User: A tyrosine on one helix of my target, arginine--tRNA ligase from Bacteroidota (possibly just one domain), meets both chains of an antibody Fv. What would improve this binder?

Target: MAAKEKSLIKLLYDYPTTVELAAQNLSPAMIANYVYDLAKEFNQFYQEITILKEEDSGKRTFRLALSEFTGNTIKSAMALLGIEVPERM

Starting Fv: VH: QVQLVQSGSELKKPGASVKVSCKASEYTSTHQFFNWVKQAPGQGFEWMGWIETKYGDLTYAQGFTGRFVFSLDTSVSTAYLQISSLKAEDTATYYCANRDLLQNFYWGQGTTVTVSS VL: DVVMTQTPPSLPVNPGEPASISCRSSQSDPVLQSLIVLHWYLQKPGQSPQLLIYKASNRASGVPDRFSGSGSGTDFTLKISWVEAEDVGVYFCSQLLLFHLTFGGGTKLEIK

Co-folded model of the target and the binder:
Amino acid sequence: MAAKEKSLIKLLYDYPTTVELAAQNLSPAMIANYVYDLAKEFNQFYQEITILKEEDSGKRTFRLALSEFTGNTIKSAMALLGIEVPERM
Amino acid sequence: QVQLVQSGSELKKPGASVKVSCKASEYTSTHQFFNWVKQAPGQGFEWMGWIETKYGDLTYAQGFTGRFVFSLDTSVSTAYLQISSLKAEDTATYYCANRDLLQNFYWGQGTTVTVSS
Amino acid sequence: DVVMTQTPPSLPVNPGEPASISCRSSQSDPVLQSLIVLHWYLQKPGQSPQLLIYKASNRASGVPDRFSGSGSGTDFTLKISWVEAEDVGVYFCSQLLLFHLTFGGGTKLEIK
Repeated sequence: MAAKEKSLIKLLYDYPTTVELAAQNLSPAMIANYVYDLAKEFNQFYQEITILKEEDSGKRTFRLALSEFTGNTIKSAMALLGIEVPERM
Repeated sequence: QVQLVQSGSELKKPGASVKVSCKASEYTSTHQFFNWVKQAPGQGFEWMGWIETKYGDLTYAQGFTGRFVFSLDTSVSTAYLQISSLKAEDTATYYCANRDLLQNFYWGQGTTVTVSS
Repeated sequence: DVVMTQTPPSLPVNPGEPASISCRSSQSDPVLQSLIVLHWYLQKPGQSPQLLIYKASNRASGVPDRFSGSGSGTDFTLKISWVEAEDVGVYFCSQLLLFHLTFGGGTKLEIK
């Protein structure tokens, strides 16, 4: 498994814990920091997939599934930021 | 609520430099991306890139990787765009724009840089 | 790079008539399409852009309900139910995708 895949998977694993801690601390900043880190790792991962266009079909299937999980996690985290931060701060 | 106030318009000669500032009003410690956008007279918008407040990371769009430098002074919540070796084609209004975590996008009022002999 | 194609480039309209403006993203990856954040702006002559519609369909504060946005994936539409004289200016969309910002080419709305 590539190093960028491992880093991305680690961040995805940490998401539920990050949300719980942010709620306990009433800290939207913790969600914001997480989303930035996840999106940054996703961007690097996505660039790697593009470089390996003739990748094995099994590896490509796994990477597409990982991309979907990452995309959904980014959307979930962005939605939480909209809920936890007052519209007029 | 973030407001962006930019420095005043500038008249410069070719070969000179300019430094445009963009000061954010009070905001929380929220991770912010200061985007720079160029609008040449009578034309649309060109995204120039961004600099972000947490790690100091930045990205320059294609075509803006040479004479253009983004920087921050986080102590005064201010982002800077410096353009060196000014050319006539740099005549434009330069906007800073910032997205908060509610996905609202705020624009500064623009800074017109005119490069004229 | 991803391109935002905006149509029409010019839109002359009689007062009281509807107007419709379209933006299309060239992004082909369904995962990335789902992450597109699309906003609509109006730039009146001599002014900075002002937000009209955020996240495709939400009206910004103070924007009249005759403005509406719709769309998802790659195709987005701004509609004005009836055009008023104060609506003249250049309308444009912006696409934010993974920190990359892309603009449509703009639509100049004019009163006939």

Advisor: That is Tyr36, numbering sequentially along each chain. Binder residues carry VH or VL, and unlabelled ones are the target's. Each variant is compared with the baseline, the best design so far, which changes only when a variant beats it. However credible they look, these structures and binding effects are computed, not measured.

User: VH Asn104 and VH Phe105 have no steady target contacts. What does VH N104S+F105I do?

Advisor: Predicted affinity is higher, making this the baseline. The pose shifts, VH Ser104 hydrogen-bonds to the Glu84 backbone and rests against Pro86, and VH Ile105 grazes Pro86. Smaller side chains may let the loop settle, though neither replacement can be credited alone.

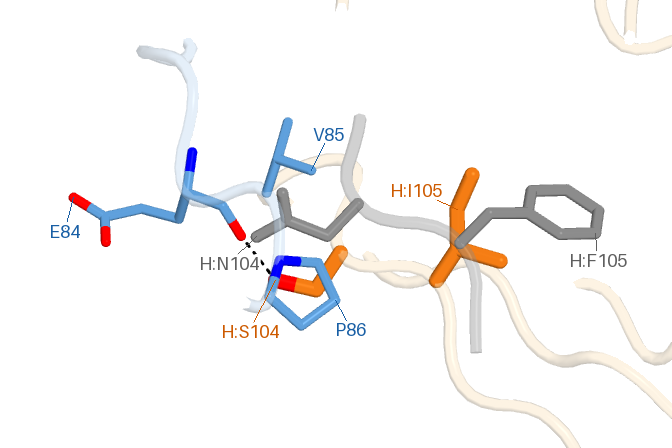
VH N104S+F105I near Glu84, Val85 and Pro86, with old side chains gray (overlaid on the new pose), new ones orange and target residues blue. Dashes in these pictures mark polar contacts in a single prediction; the text follows the consensus of the predictions, so the two can differ.

User: And VH R99S, where the CDR-H3 arginine has no stable contact?

Advisor: Predicted affinity is much higher, and the replacement carries forward. Serine makes no steady contact either, but the pose moves: VH Leu101 gains Val35 and Leu81, and VH Thr30 gains Ala32, while the VH Ser104 hydrogen bond disappears. Removing a bulky, charged side chain may let the loop seat against this nonpolar patch.

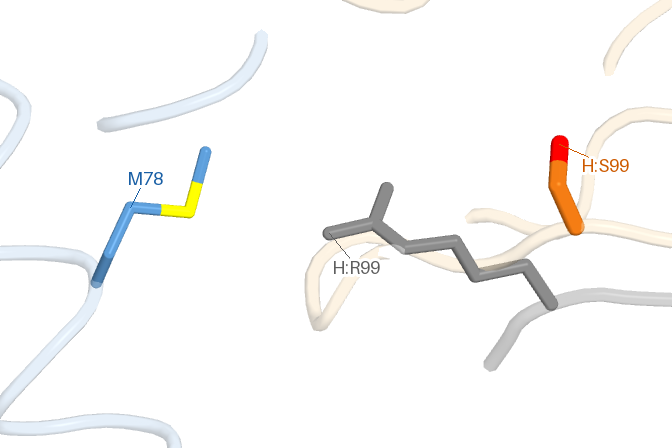
VH R99S with Met78.

User: In CDR-L1, VL Asp29 hydrogen-bonds to Tyr46, and VL Leu35 touches Phe42, Ile74 and Lys75. How does VL D29A+L35W fare?

Advisor: It has much lower predicted affinity. Alanine touches Tyr46 but cannot keep the bond, tryptophan trades Phe42 for Gly71, and VL Ser34 loses its hydrogen bond to Lys75. Lost polar contacts and crowding could both contribute.

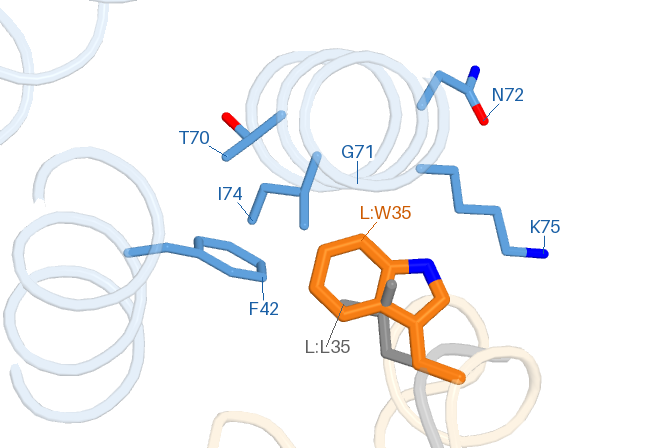
VL L35W among Phe42, Gly71, Ile74 and Lys75.

User: VH Leu101 lies against Ala32, Val35, Tyr36 and Leu81. What about VH L101F with VL L35M, again at the leucine touching Phe42?

Advisor: Predicted affinity is lower. Phenylalanine adds Met78, but VH Leu102 loses Leu81, and methionine gains Gly71 while giving up Phe42 and Lys75. Staying hydrophobic seems insufficient if the shape changes.

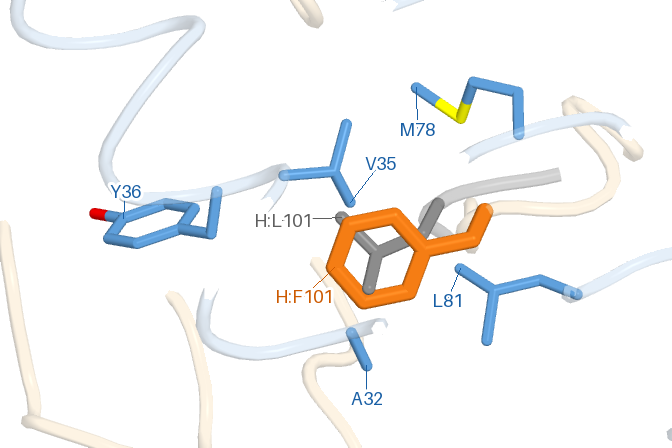
VH L101F beside Ala32, Val35, Tyr36, Met78 and Leu81.

User: VL Val31 contacts Phe42, Ser67 and Glu68. VL Leu98 touches Phe42 and Asn43, hydrogen-bonding to the latter through backbone. What follows from VL V31I+L98I?

Advisor: The pair gives much lower predicted affinity. VL Ile31 loses Phe42, and VL Ile98 loses Asn43, bond included. Even modest changes in size or branching may upset the fit here.

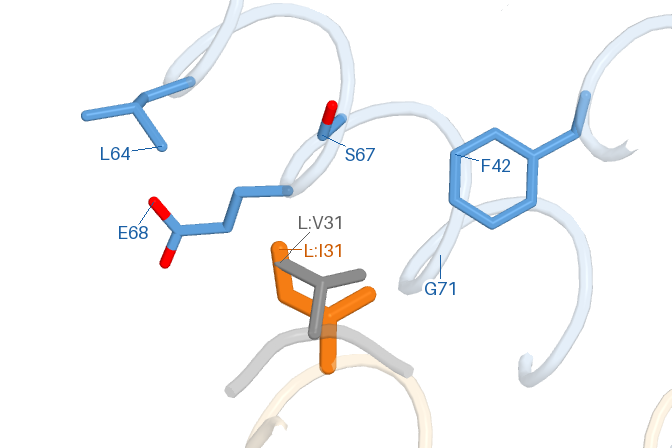
VL V31I near Phe42, Ser67 and Glu68.

User: Suppose VH L101R, at the leucine on the nonpolar patch, joins VL F99Y, whose phenylalanine touches Tyr36, Ala39 and Met78?

Advisor: Predicted affinity comes out lower. In a shifted pose, arginine forms a salt bridge with Glu84 but leaves Ala32, Val35 and Tyr36. The new tyrosine bonds to the Tyr36 backbone and loses Met78. The polar gains probably fail to repay the lost packing.

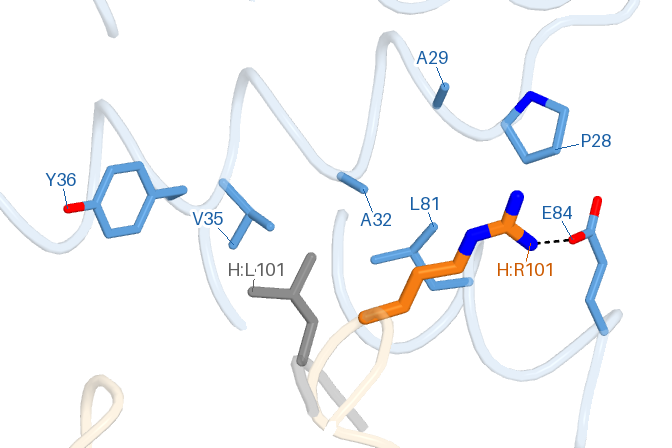
VH L101R with Ala32, Val35, Tyr36, Leu81 and Glu84.

User: VH Asp57 hydrogen-bonds to Tyr36 and pairs with Lys40, while VL Leu32 sits against Phe42 and Tyr46. What happens with VH D57Y+L32W, the second being in VL?

Advisor: Predicted affinity is far lower, and no reliable pose emerges, so new contacts cannot be described. Losing the charge or adding two large rings could be responsible.

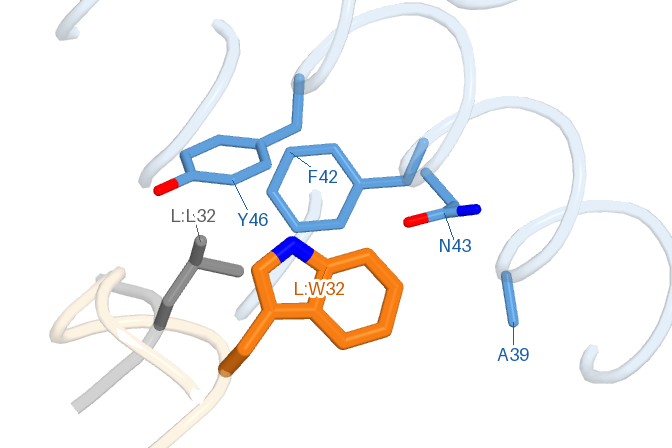
VL L32W with Ala39, Phe42, Asn43 and Tyr46.

User: VH Glu52 in CDR-H2 also touches Tyr36. How about VH E52F?

Advisor: Predicted affinity is essentially unchanged, so the glutamate stays. Phenylalanine keeps the contact, while VH His31 moves from Tyr36 to Ala32. The charge appears dispensable here.

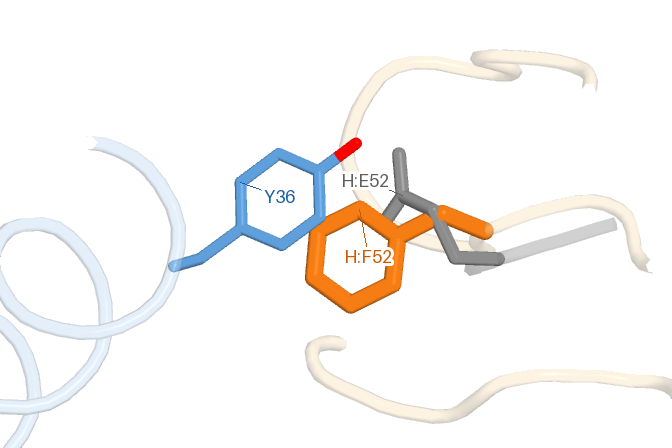
VH E52F next to Tyr36.

User: And VL F99R, replacing the CDR-L3 ring against Tyr36, Ala39 and Met78?

Advisor: This leaves predicted affinity much lower. Arginine abandons all three and touches only Lys40, a like charge. The pose shifts, and VH Leu101 and VH Leu102 each lose a contact, suggesting that the ring helps position both chains.

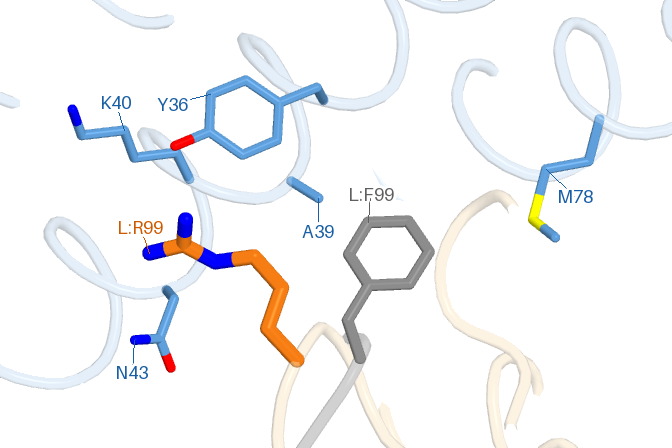
VL F99R near Tyr36, Ala39, Lys40 and Met78.

User: VH Asp57 binds Tyr36 and Lys40, and VL Ser34 hydrogen-bonds to Lys75. What of VH D57E with VL S34E?

Advisor: Together they give lower predicted affinity. VH Glu57 keeps both interactions and VL Glu34 forms a salt bridge with Lys75, but VH contacts with Ala32, Asn33 and Val35 vanish. The longer side chains may strain the fit elsewhere.

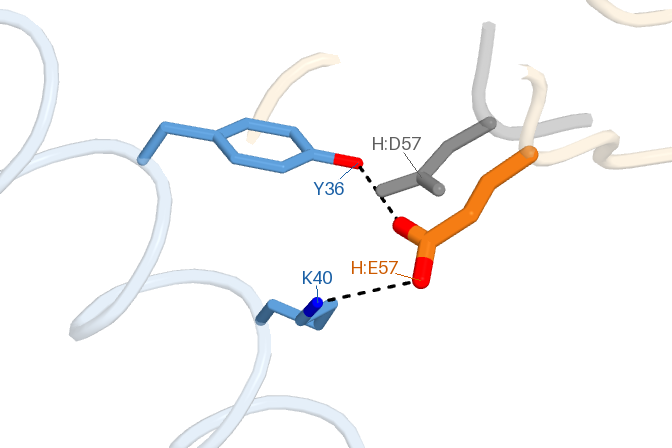
VH D57E with Tyr36 and Lys40.

User: VH Phe33 in CDR-H1 leans on Tyr36. What does VH F33V change?

Advisor: Predicted affinity is lower. Valine hardly reaches Tyr36, and the shifted pose gains a hydrogen bond to Asp37 but loses the one to Lys75. The larger ring probably covers the tyrosine better.

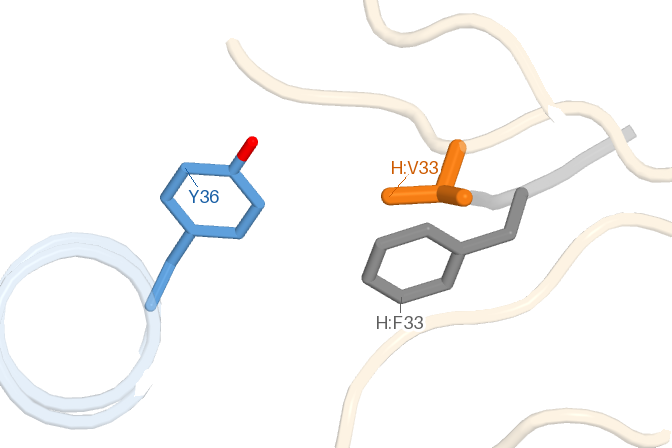
VH F33V beside Tyr36.

User: Consider VH Y55I with VL L32V. That tyrosine touches Tyr36, and the leucine touches Phe42 and Tyr46.

Advisor: Lower affinity is predicted. Isoleucine only brushes Tyr36. Valine keeps both partners, but neighbouring VL Val31 loses Phe42. Thinner packing at either site could explain it.

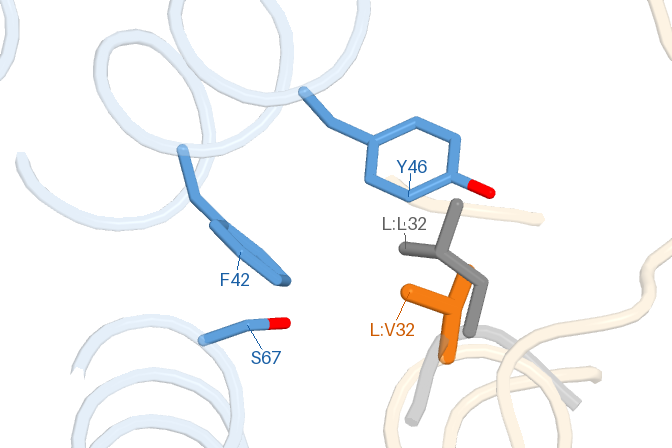
VL L32V with Phe42, Tyr46 and Ser67.

User: What about VL L32I alone, against those same two rings?

Advisor: Predicted affinity is lower here too. Isoleucine touches both, yet VL Val31 loses Phe42 and Ser67. Like valine, isoleucine branches near the backbone, which may displace its neighbour.

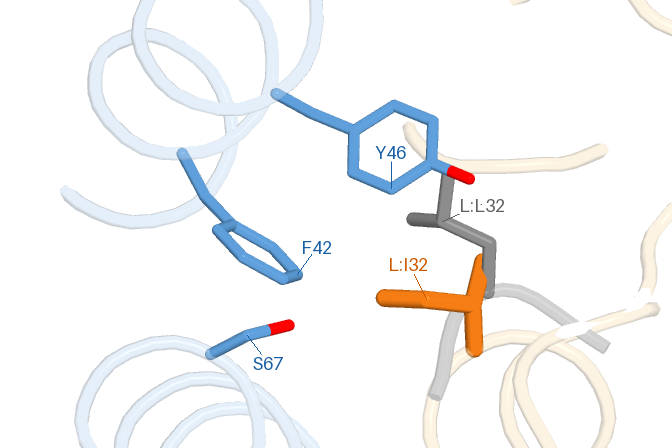
VL L32I with Phe42, Tyr46 and Ser67.

User: VH Lys54 now just grazes Asn33, and VH Ser104 has no steady contact. How does VH K54A+S104N compare?

Advisor: Predicted affinity is higher, and this becomes the baseline, restoring the original asparagine. Neither new residue holds a contact, but VH Tyr55 gains a hydrogen bond to Asp37 and VH His31 reaches Ala32. Trimming the lysine might give them room, though the two effects cannot be separated.

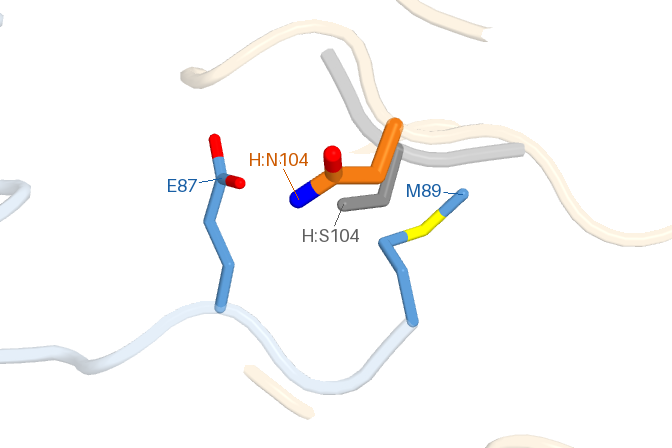
VH S104N near Glu87 and Met89.

User: And VH E52F, at the glutamate touching Tyr36, with VL L96N, where leucine has no regular partner?

Advisor: Predicted affinity stays about level, and the baseline stands. Phenylalanine touches Tyr36, and asparagine finds no steady partner. VH His31 and VL Phe99 lose Tyr36, perhaps offsetting gains at Ala29, Asn33 and Met89.

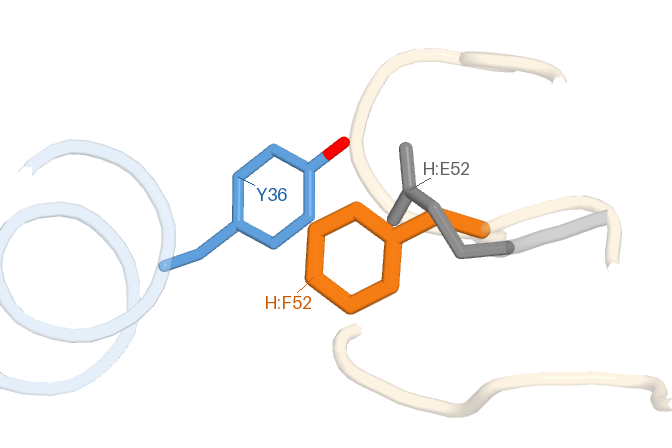
VH E52F against Tyr36.

User: What does VL S34P do, given the serine's hydrogen bond to Lys75?

Advisor: The variant has lower predicted affinity. Proline scarcely touches Lys75, and VL contacts with Phe42 and Tyr36 thin out. It lacks the hydroxyl and may also reshape the loop.

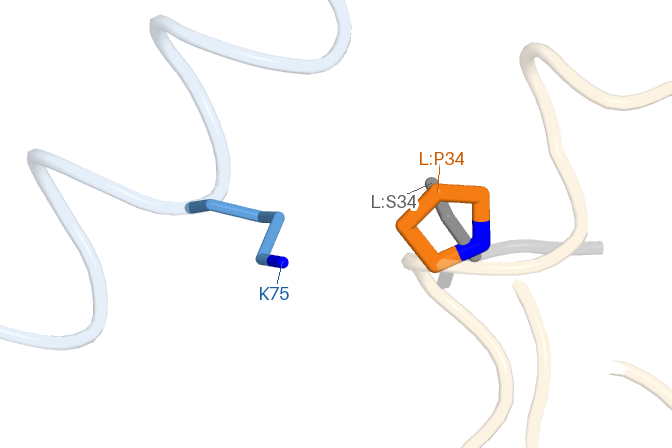
VL S34P beside Lys75.

User: VL Leu98 now rests on Asn43. How does VL L98A do?

Advisor: Predicted affinity is lower. Alanine still touches Asn43, so the contacts offer no explanation, although it presumably buries less surface.

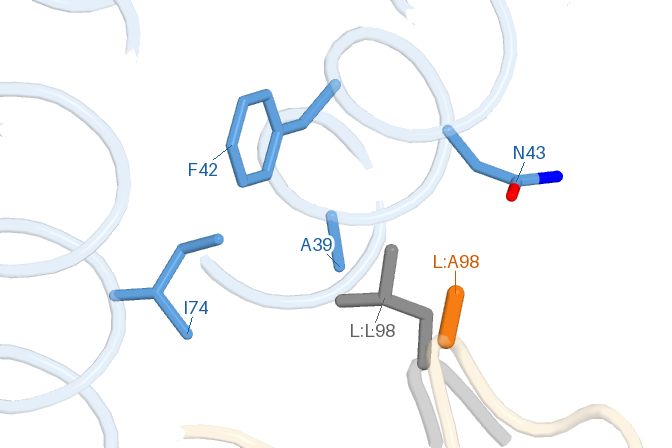
VL L98A near Ala39, Phe42, Asn43 and Ile74.

User: And VH Q32N+L58I, at two positions without steady target contacts?

Advisor: Predicted affinity barely moves, so neither is kept. Both remain out of steady contact, and VH His31 losing Ala32 and VH Leu101 losing Tyr36 apparently cost little.

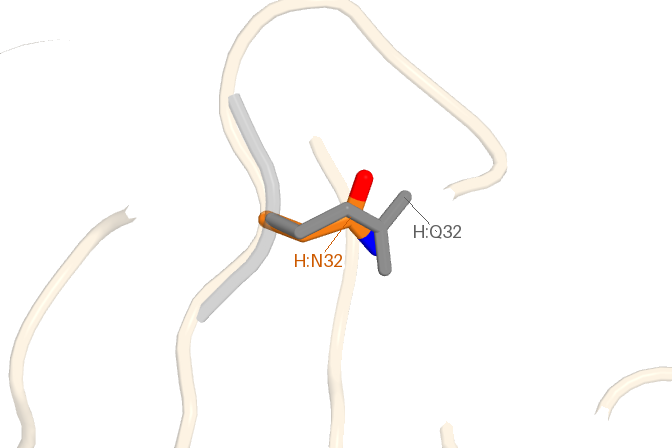
VH Q32N, with no target residue close enough to draw.

User: Which design is best overall?

Advisor: The one carrying VH K54A+R99S+F105I, with a confidently modelled interface and much higher predicted affinity than the start.

Final Fv: VH: QVQLVQSGSELKKPGASVKVSCKASEYTSTHQFFNWVKQAPGQGFEWMGWIETAYGDLTYAQGFTGRFVFSLDTSVSTAYLQISSLKAEDTATYYCANSDLLQNIYWGQGTTVTVSS VL: DVVMTQTPPSLPVNPGEPASISCRSSQSDPVLQSLIVLHWYLQKPGQSPQLLIYKASNRASGVPDRFSGSGSGTDFTLKISWVEAEDVGVYFCSQLLLFHLTFGGGTKLEIK

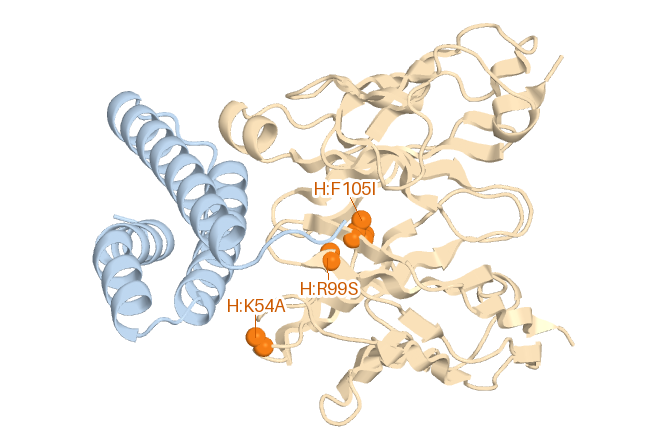
The final complex, with the target pale blue, the binder pale orange and side chains that differ from the start as orange spheres.

User: So what does this target want?

Advisor: The predictions favor surrounding Tyr36 with rings at VH Phe33 and VL Phe99, and probably VH Tyr55, while VH Asp57 bonds to it and pairs with Lys40. VH Leu101 and VH Leu102 cover the nonpolar patch around Val35, Met78 and Leu81.

Around Phe42, Asn43 and Tyr46, they favor the existing aliphatic shapes of VL Val31, VL Leu32, VL Leu35 and VL Leu98, flanked by hydrogen bonds from VL Asp29 to Tyr46 and VL Ser34 to Lys75. Several of these preferences rest on paired replacements and are less certain.

The predicted gains come from shrinking side chains with little direct contact, most clearly at VH position 99. The predictions argue against putting charge into nonpolar contacts, adding bulk or proline to CDR-L1, and treating leucine and isoleucine as interchangeable.